# Reading a minibinder interface on a HicA toxin

The surface covered by this minibinder runs across a helix, neighbouring strands and several loops of a bacterial HicA family toxin, part of a type II toxin-antitoxin system. The helix displays aromatic and positively charged side chains, while the strands and loops add several aspartates.

Target sequence: MTKVDKTLEKWLKNPPKEAPRGEVLAIIKRFFPGQYETKRGSHIVIRDERLVGLRDYGPDGSFDIPVKGGQKVKGFYLKRLARTIKLLEEMEE

The 88-residue binder met this surface with its first two helices.

Starting design: GYYEFQKFFEELRGTARIVLESSDLDRDFRDFMDEAHDEFRDLLRDARRRARTERERREADLGERVFKEIVRELERQYERVRERRRRQ

Co-folded model of the target and the binder:
Amino acid sequence: MTKVDKTLEKWLKNPPKEAPRGEVLAIIKRFFPGQYETKRGSHIVIRDERLVGLRDYGPDGSFDIPVKGGQKVKGFYLKRLARTIKLLEEMEE
Amino acid sequence: GYYEFQKFFEELRGTARIVLESSDLDRDFRDFMDEAHDEFRDLLRDARRRARTERERREADLGERVFKEIVRELERQYERVRERRRRQ
Repeated sequence: MTKVDKTLEKWLKNPPKEAPRGEVLAIIKRFFPGQYETKRGSHIVIRDERLVGLRDYGPDGSFDIPVKGGQKVKGFYLKRLARTIKLLEEMEE
Repeated sequence: GYYEFQKFFEELRGTARIVLESSDLDRDFRDFMDEAHDEFRDLLRDARRRARTERERREADLGERVFKEIVRELERQYERVRERRRRQ
């Protein structure tokens, strides 16, 4: 089990209260390569065509991860990211 | 346009489902709702600033009304979850 896999499992089951921006970006780069951008340092915007039309995501298949003070991401957004990754993996089987 | 409000509301609901599952429910819900209000305030201000027509102004007003209804709904959900946990 890789370090990334361990991090995702923790975020999915019992996320920390917050995580540093760099750790979150490392996960995003692995699972959404070239599919994200930072918006004025305050949000990471992820877009994936598999999310188009799904409940709880933007109509364009996007979702934002707010970055508090440009440095930290709240735990519930970590869980949302992990749950989204899990959802996409399940859709592919 | 109203598309930006729709995107915001879908994402807000999606994150709210996760917040309502939090082990630190009261703190996380407070933090989430504070952030949601701050984010919506900026969205609404930008929409009103960009509005050029009466239709666009009405769309911004509708967005504000819908947001207030969503907040009330989320607060009711929070209370139900909090009560359920208290009984356990």

All structures and binding effects described here were computed, and none was measured. Each step mutated the parent, meaning the best design up to that point, and was compared with it. Residues belong to the binder unless identified as the target's.

## 1. D31W

D31W was predicted to impair binding severely. On helix 2, D31 had formed a salt bridge with target K74. Tryptophan removed the charge and added bulk, either of which could matter, but the variant could not be placed reliably on the target.

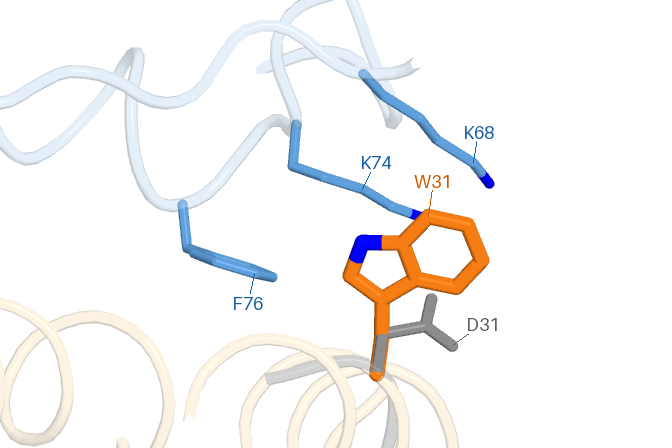
D31W overlaid on the parent's pose, with the old side chain in gray, the new one in orange, and target K68, K74 and F76 in blue. In every panel, a dashed line is a polar contact in that particular model; the text counts only contacts that most of the models share.

## 2. D28W

D28W brought a large predicted gain. The aspartate on helix 2 had touched only target F76, whereas tryptophan also reached target P15 and G75. Its broad ring probably buried more surface, outweighing the loss of D31's salt bridge. This variant became the parent.

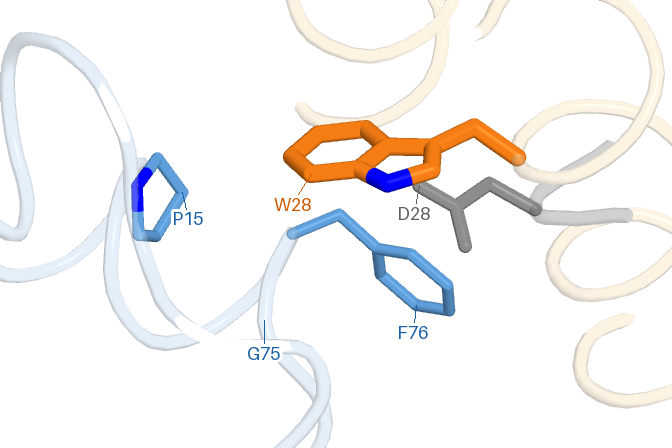
D28W beside target P15, G75 and F76.

## 3. K7Q and F32V

With K7Q and F32V, the modelled interaction got much weaker. K7 on helix 1 had paired with target D64, and F32 on helix 2 had rested against target F76. Losing the charge or shrinking the hydrophobic side chain could be responsible, but no dependable structure emerged.

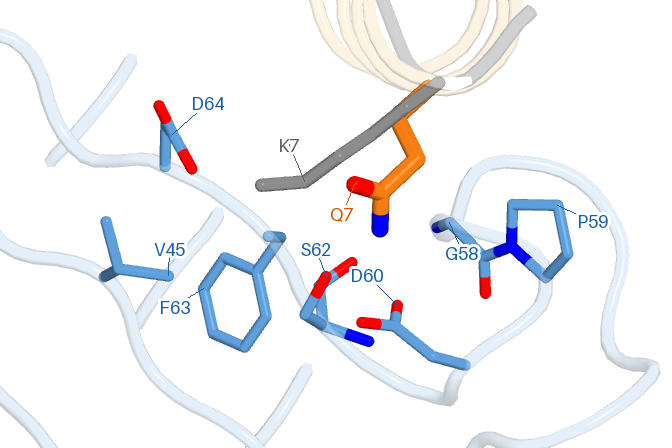
K7Q overlaid on the parent's pose near target G58, S62 and D64.

## 4. E10T, I18D and W28V

Predicted affinity decreased sharply with E10T, I18D and W28V. On helix 1, T10 lost a hydrogen bond to the backbone of target D56, while D18 gained a salt bridge to target R83 but left target R80. V28 only grazed target F76, and the binder shifted. Reduced hydrophobic packing is a plausible cause, though the mutations cannot be separated.

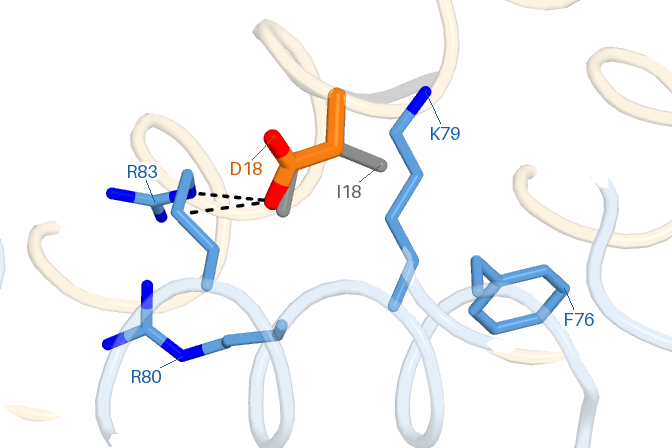
I18D among target F76, K79, R80 and R83.

## 5. E39D

E39D was predicted to be harmful. The glutamate on helix 2 had hydrogen-bonded to target H43 and leaned on target P66. Aspartate, one carbon shorter, scarcely reached either, suggesting that length mattered in this parent.

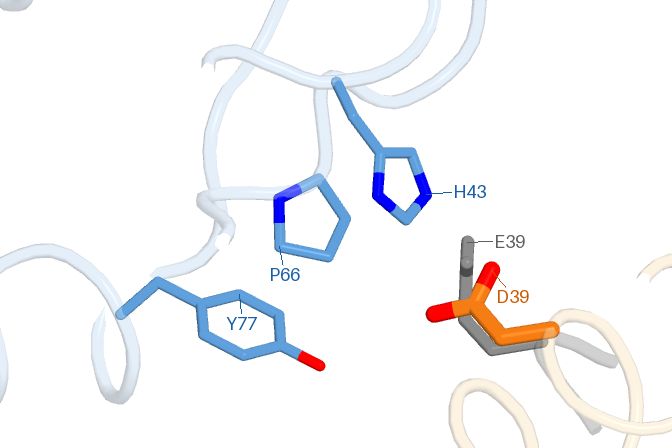
E39D near target H43, P66 and Y77.

## 6. E35K and D38E

E35K with D38E produced a large predicted loss. Both original helix 2 residues had formed salt bridges with target K68. A lysine at position 35 might repel that residue, although the variant's placement was too uncertain to tell.

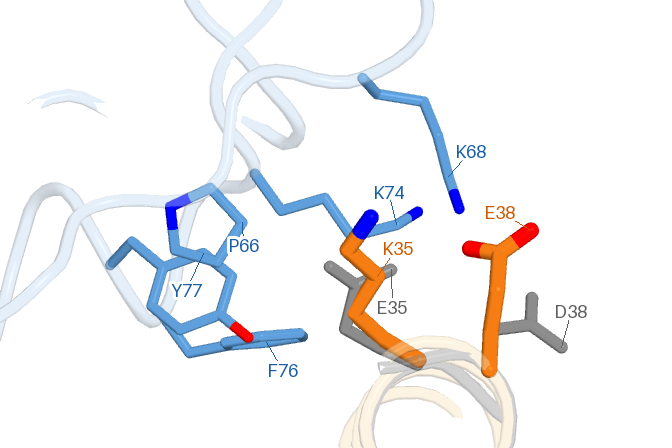
E35K and D38E overlaid on the parent's pose near target K68, F76 and Y77.

## 7. E10A and E35I

E10A and E35I together were predicted to improve binding. Alanine gave up a hydrogen bond but removed a negative charge beside target D56. Isoleucine lost the bridge to target K68 and kept a contact with target F76, while D31 regained its bridge to target K74. Less repulsion and a more hydrophobic contact may both have helped, and the pair was carried forward.

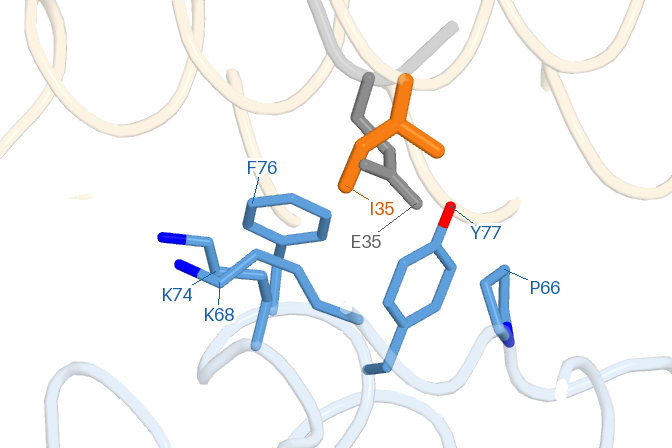
E35I with target P66, K68, K74, F76 and Y77.

## 8. R17L, R27P and F32Q

The modelled interaction became far weaker with R17L, R27P and F32Q. L17 on helix 1 lost the salt bridge to target D56, and P27 lost contact with target K17. Q32 still met target F76, but with a polar side chain. Proline may also have strained helix 2, so no single cause stands out.

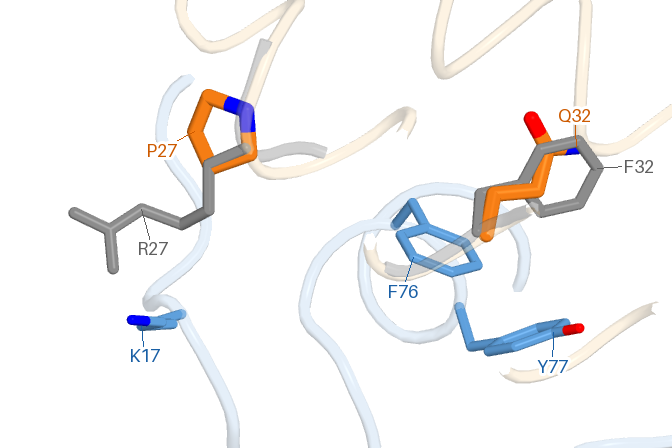
F32Q and R27P with target K17, F76 and Y77.

## 9. K7L

K7L caused a steep decrease in predicted affinity. Leucine preserved the contacts with target G58 and S62 but could not replace the salt bridge to target D64. This acidic patch appears to favor a positive partner.

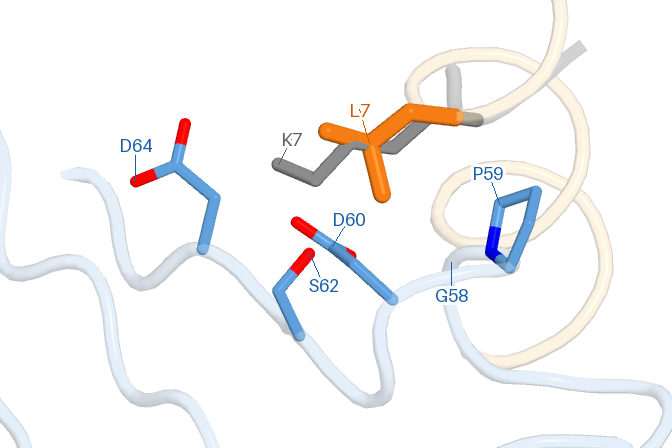
K7L near target G58, D60, S62 and D64.

## 10. F32L

F32L was predicted to be harmless, with no clear benefit. Leucine lay against target F76 as phenylalanine had, suggesting that an aromatic ring was not required. The parent kept F32.

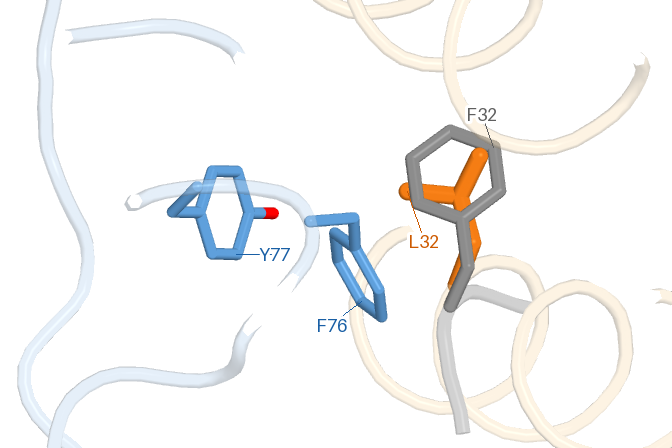
F32L beside target F76 and Y77.

## 11. A10R, D31W and E39Q

Combining A10R, D31W and E39Q was predicted to impair binding greatly. The original residues had contacted target D56, K74 and H43, respectively, and the new contacts could not be established. D31W had been damaging alone in step 1, making it a likely contributor.

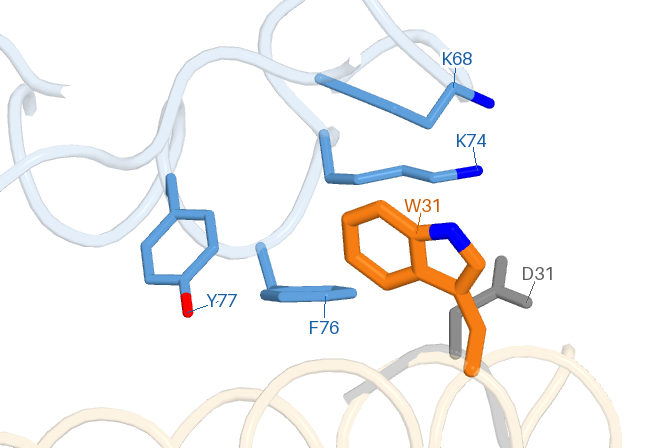
D31W overlaid on the parent's pose near target K68, K74, F76 and Y77.

## 12. E11N, W28D and E39D

Predicted affinity increased with E11N, W28D and E39D. On helix 1, asparagine kept the hydrogen bond to the backbone of target D64, removed the negative charge beside it, and added a hydrogen bond to target R80. D28 retained only target F76 from tryptophan's wider footprint, while D39 this time held the bond to target H43. K7 moved to pair with target D60.

Earlier steps had favored W28 and E39 over aspartate, so N11 is the likeliest source of the gain, but it was never tested alone. All three mutations entered the parent.

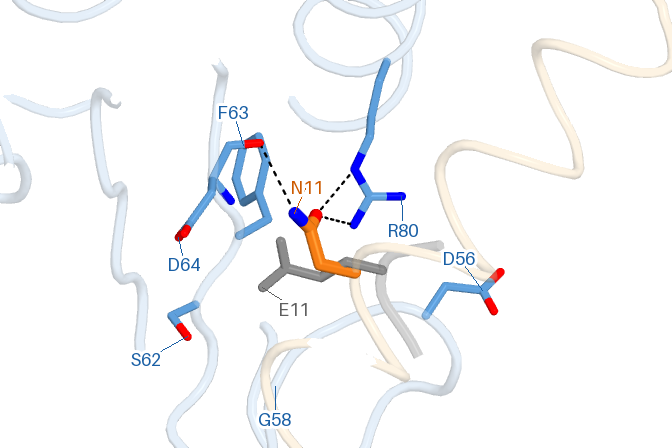
E11N among target F63, D64 and R80.

## 13. K7R and R13K

K7R and R13K left predicted affinity about the same. R7 bridged to both target D60 and D64, while K13, also on helix 1, merely brushed target D56. N11 lost its bond to the target backbone, perhaps offsetting the added bridge. Neither mutation was kept.

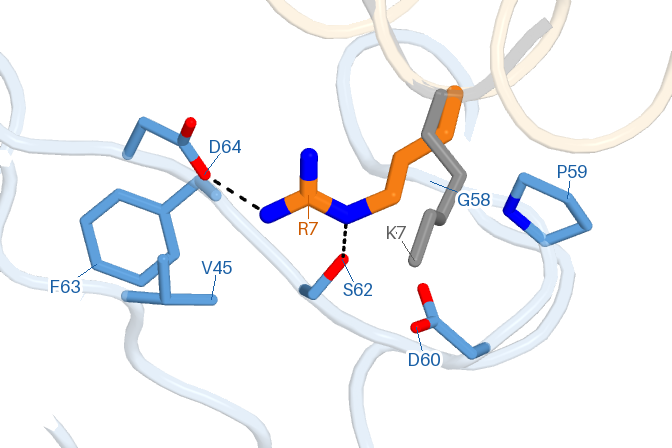
K7R near target D60, S62 and D64.

## 14. I18V and E21R

With I18V and E21R, the modelled interaction was essentially unchanged. Valine preserved most of isoleucine's packing against the target helix. R21 on helix 1 lost the salt bridges to target K79 and R83, and the contacts do not explain why that cost so little. The parent stayed as it was.

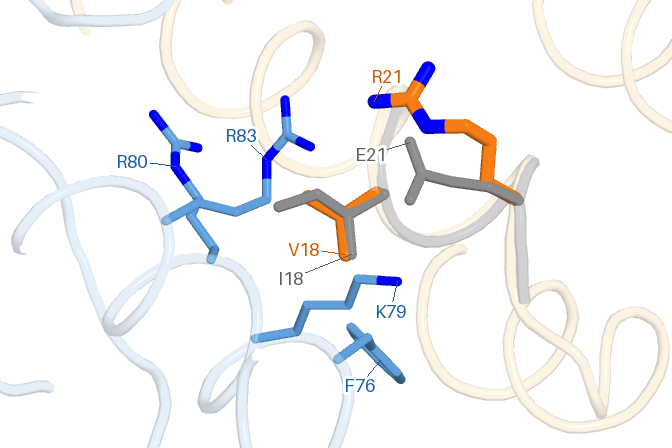
I18V and E21R with target F76, K79, R80 and R83.

## 15. D28I, D31Y and F32I

D28I, D31Y and F32I led to a large predicted loss. All three original residues had touched target F76, and the variant found no reliable placement. As with D31W, a bulky ring replaced the partner of target K74, though the other mutations may share responsibility.

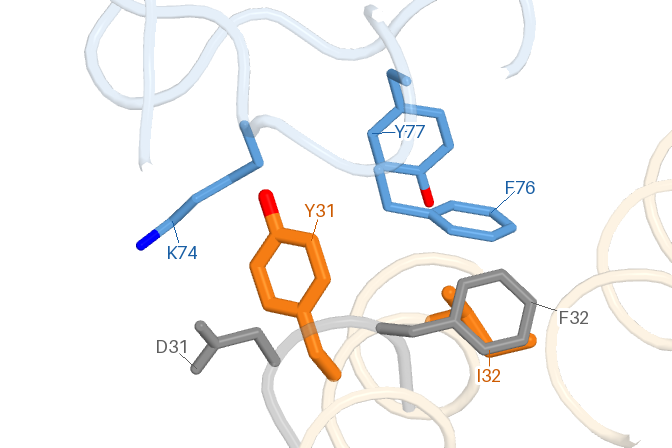
D31Y and F32I overlaid on the parent's pose near target K74, F76 and Y77.

## 16. Y3F, I18V and F32L

Y3F, I18V and F32L were predicted to be neutral together. F3 on helix 1 lost tyrosine's hydrogen bond but stayed against target P59 and D60. V18 and L32 kept their partners on the target helix, so conserved packing probably sufficed. The parent was retained.

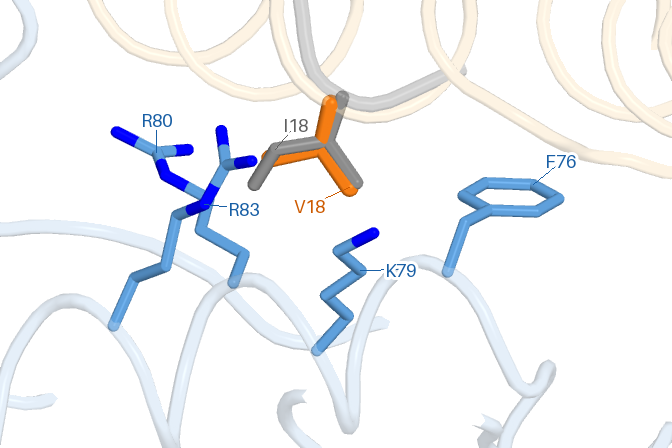
I18V among target F76, K79, R80 and R83.

## 17. R17H

R17H made little difference to predicted affinity. Histidine gave up the salt bridge to target D56 but also removed a positive charge near target R55. The two effects may have cancelled, and the parent kept R17.

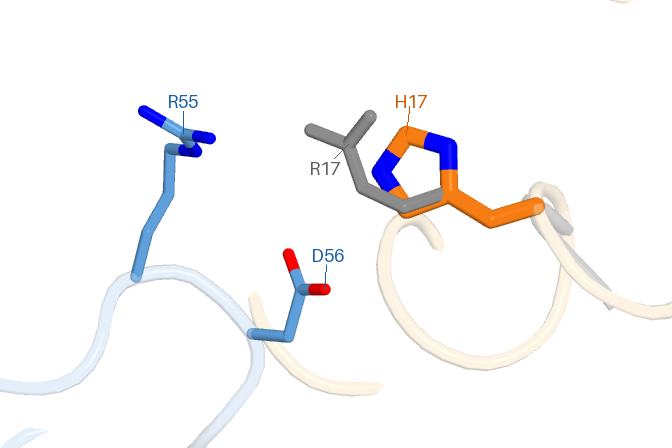
R17H beside target R55 and D56.

## What this target wants from a binder

The best design came from step 12 and differed from the start by E10A, E11N, E35I and E39D. Its predicted binding was far stronger, and its interface was modelled with confidence.

Final design: GYYEFQKFFANLRGTARIVLESSDLDRDFRDFMDIAHDDFRDLLRDARRRARTERERREADLGERVFKEIVRELERQYERVRERRRRQ

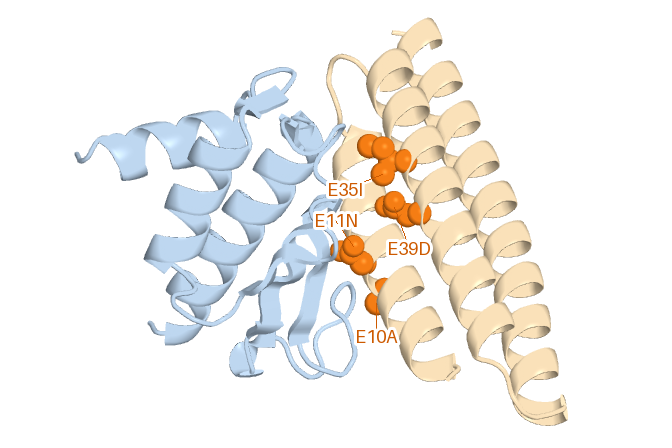
The final complex, with the target in pale blue, the binder in pale orange, and side chains that differ from the start as orange spheres.

The predictions favor hydrophobic cover around target F76, supplied here by I18, V19 and F32, with T15 alongside. Valine was tolerated at position 18 and leucine at 32. Tryptophan at 28 extended this cover and was a large predicted gain alone, although the best design did without it.

Along the target's acidic patch, the predictions favor lysine or arginine at position 7. They also lean toward neutral residues nearby, a small one at 10 and a hydrogen-bonding one at 11, though both arrived with other mutations. On helix 2, they favor aspartate at 31 facing target K74 and a side chain at 39 that can hydrogen-bond to target H43, and they accommodate isoleucine at 35. The salt bridges from positions 17 and 21 appeared dispensable.

The clearest things to avoid are an uncharged residue at 7 and a bulky aromatic at 31. Aspartate at 18, proline at 27, glutamine at 32 and lysine at 35 are also suspect, but each was seen only in combination.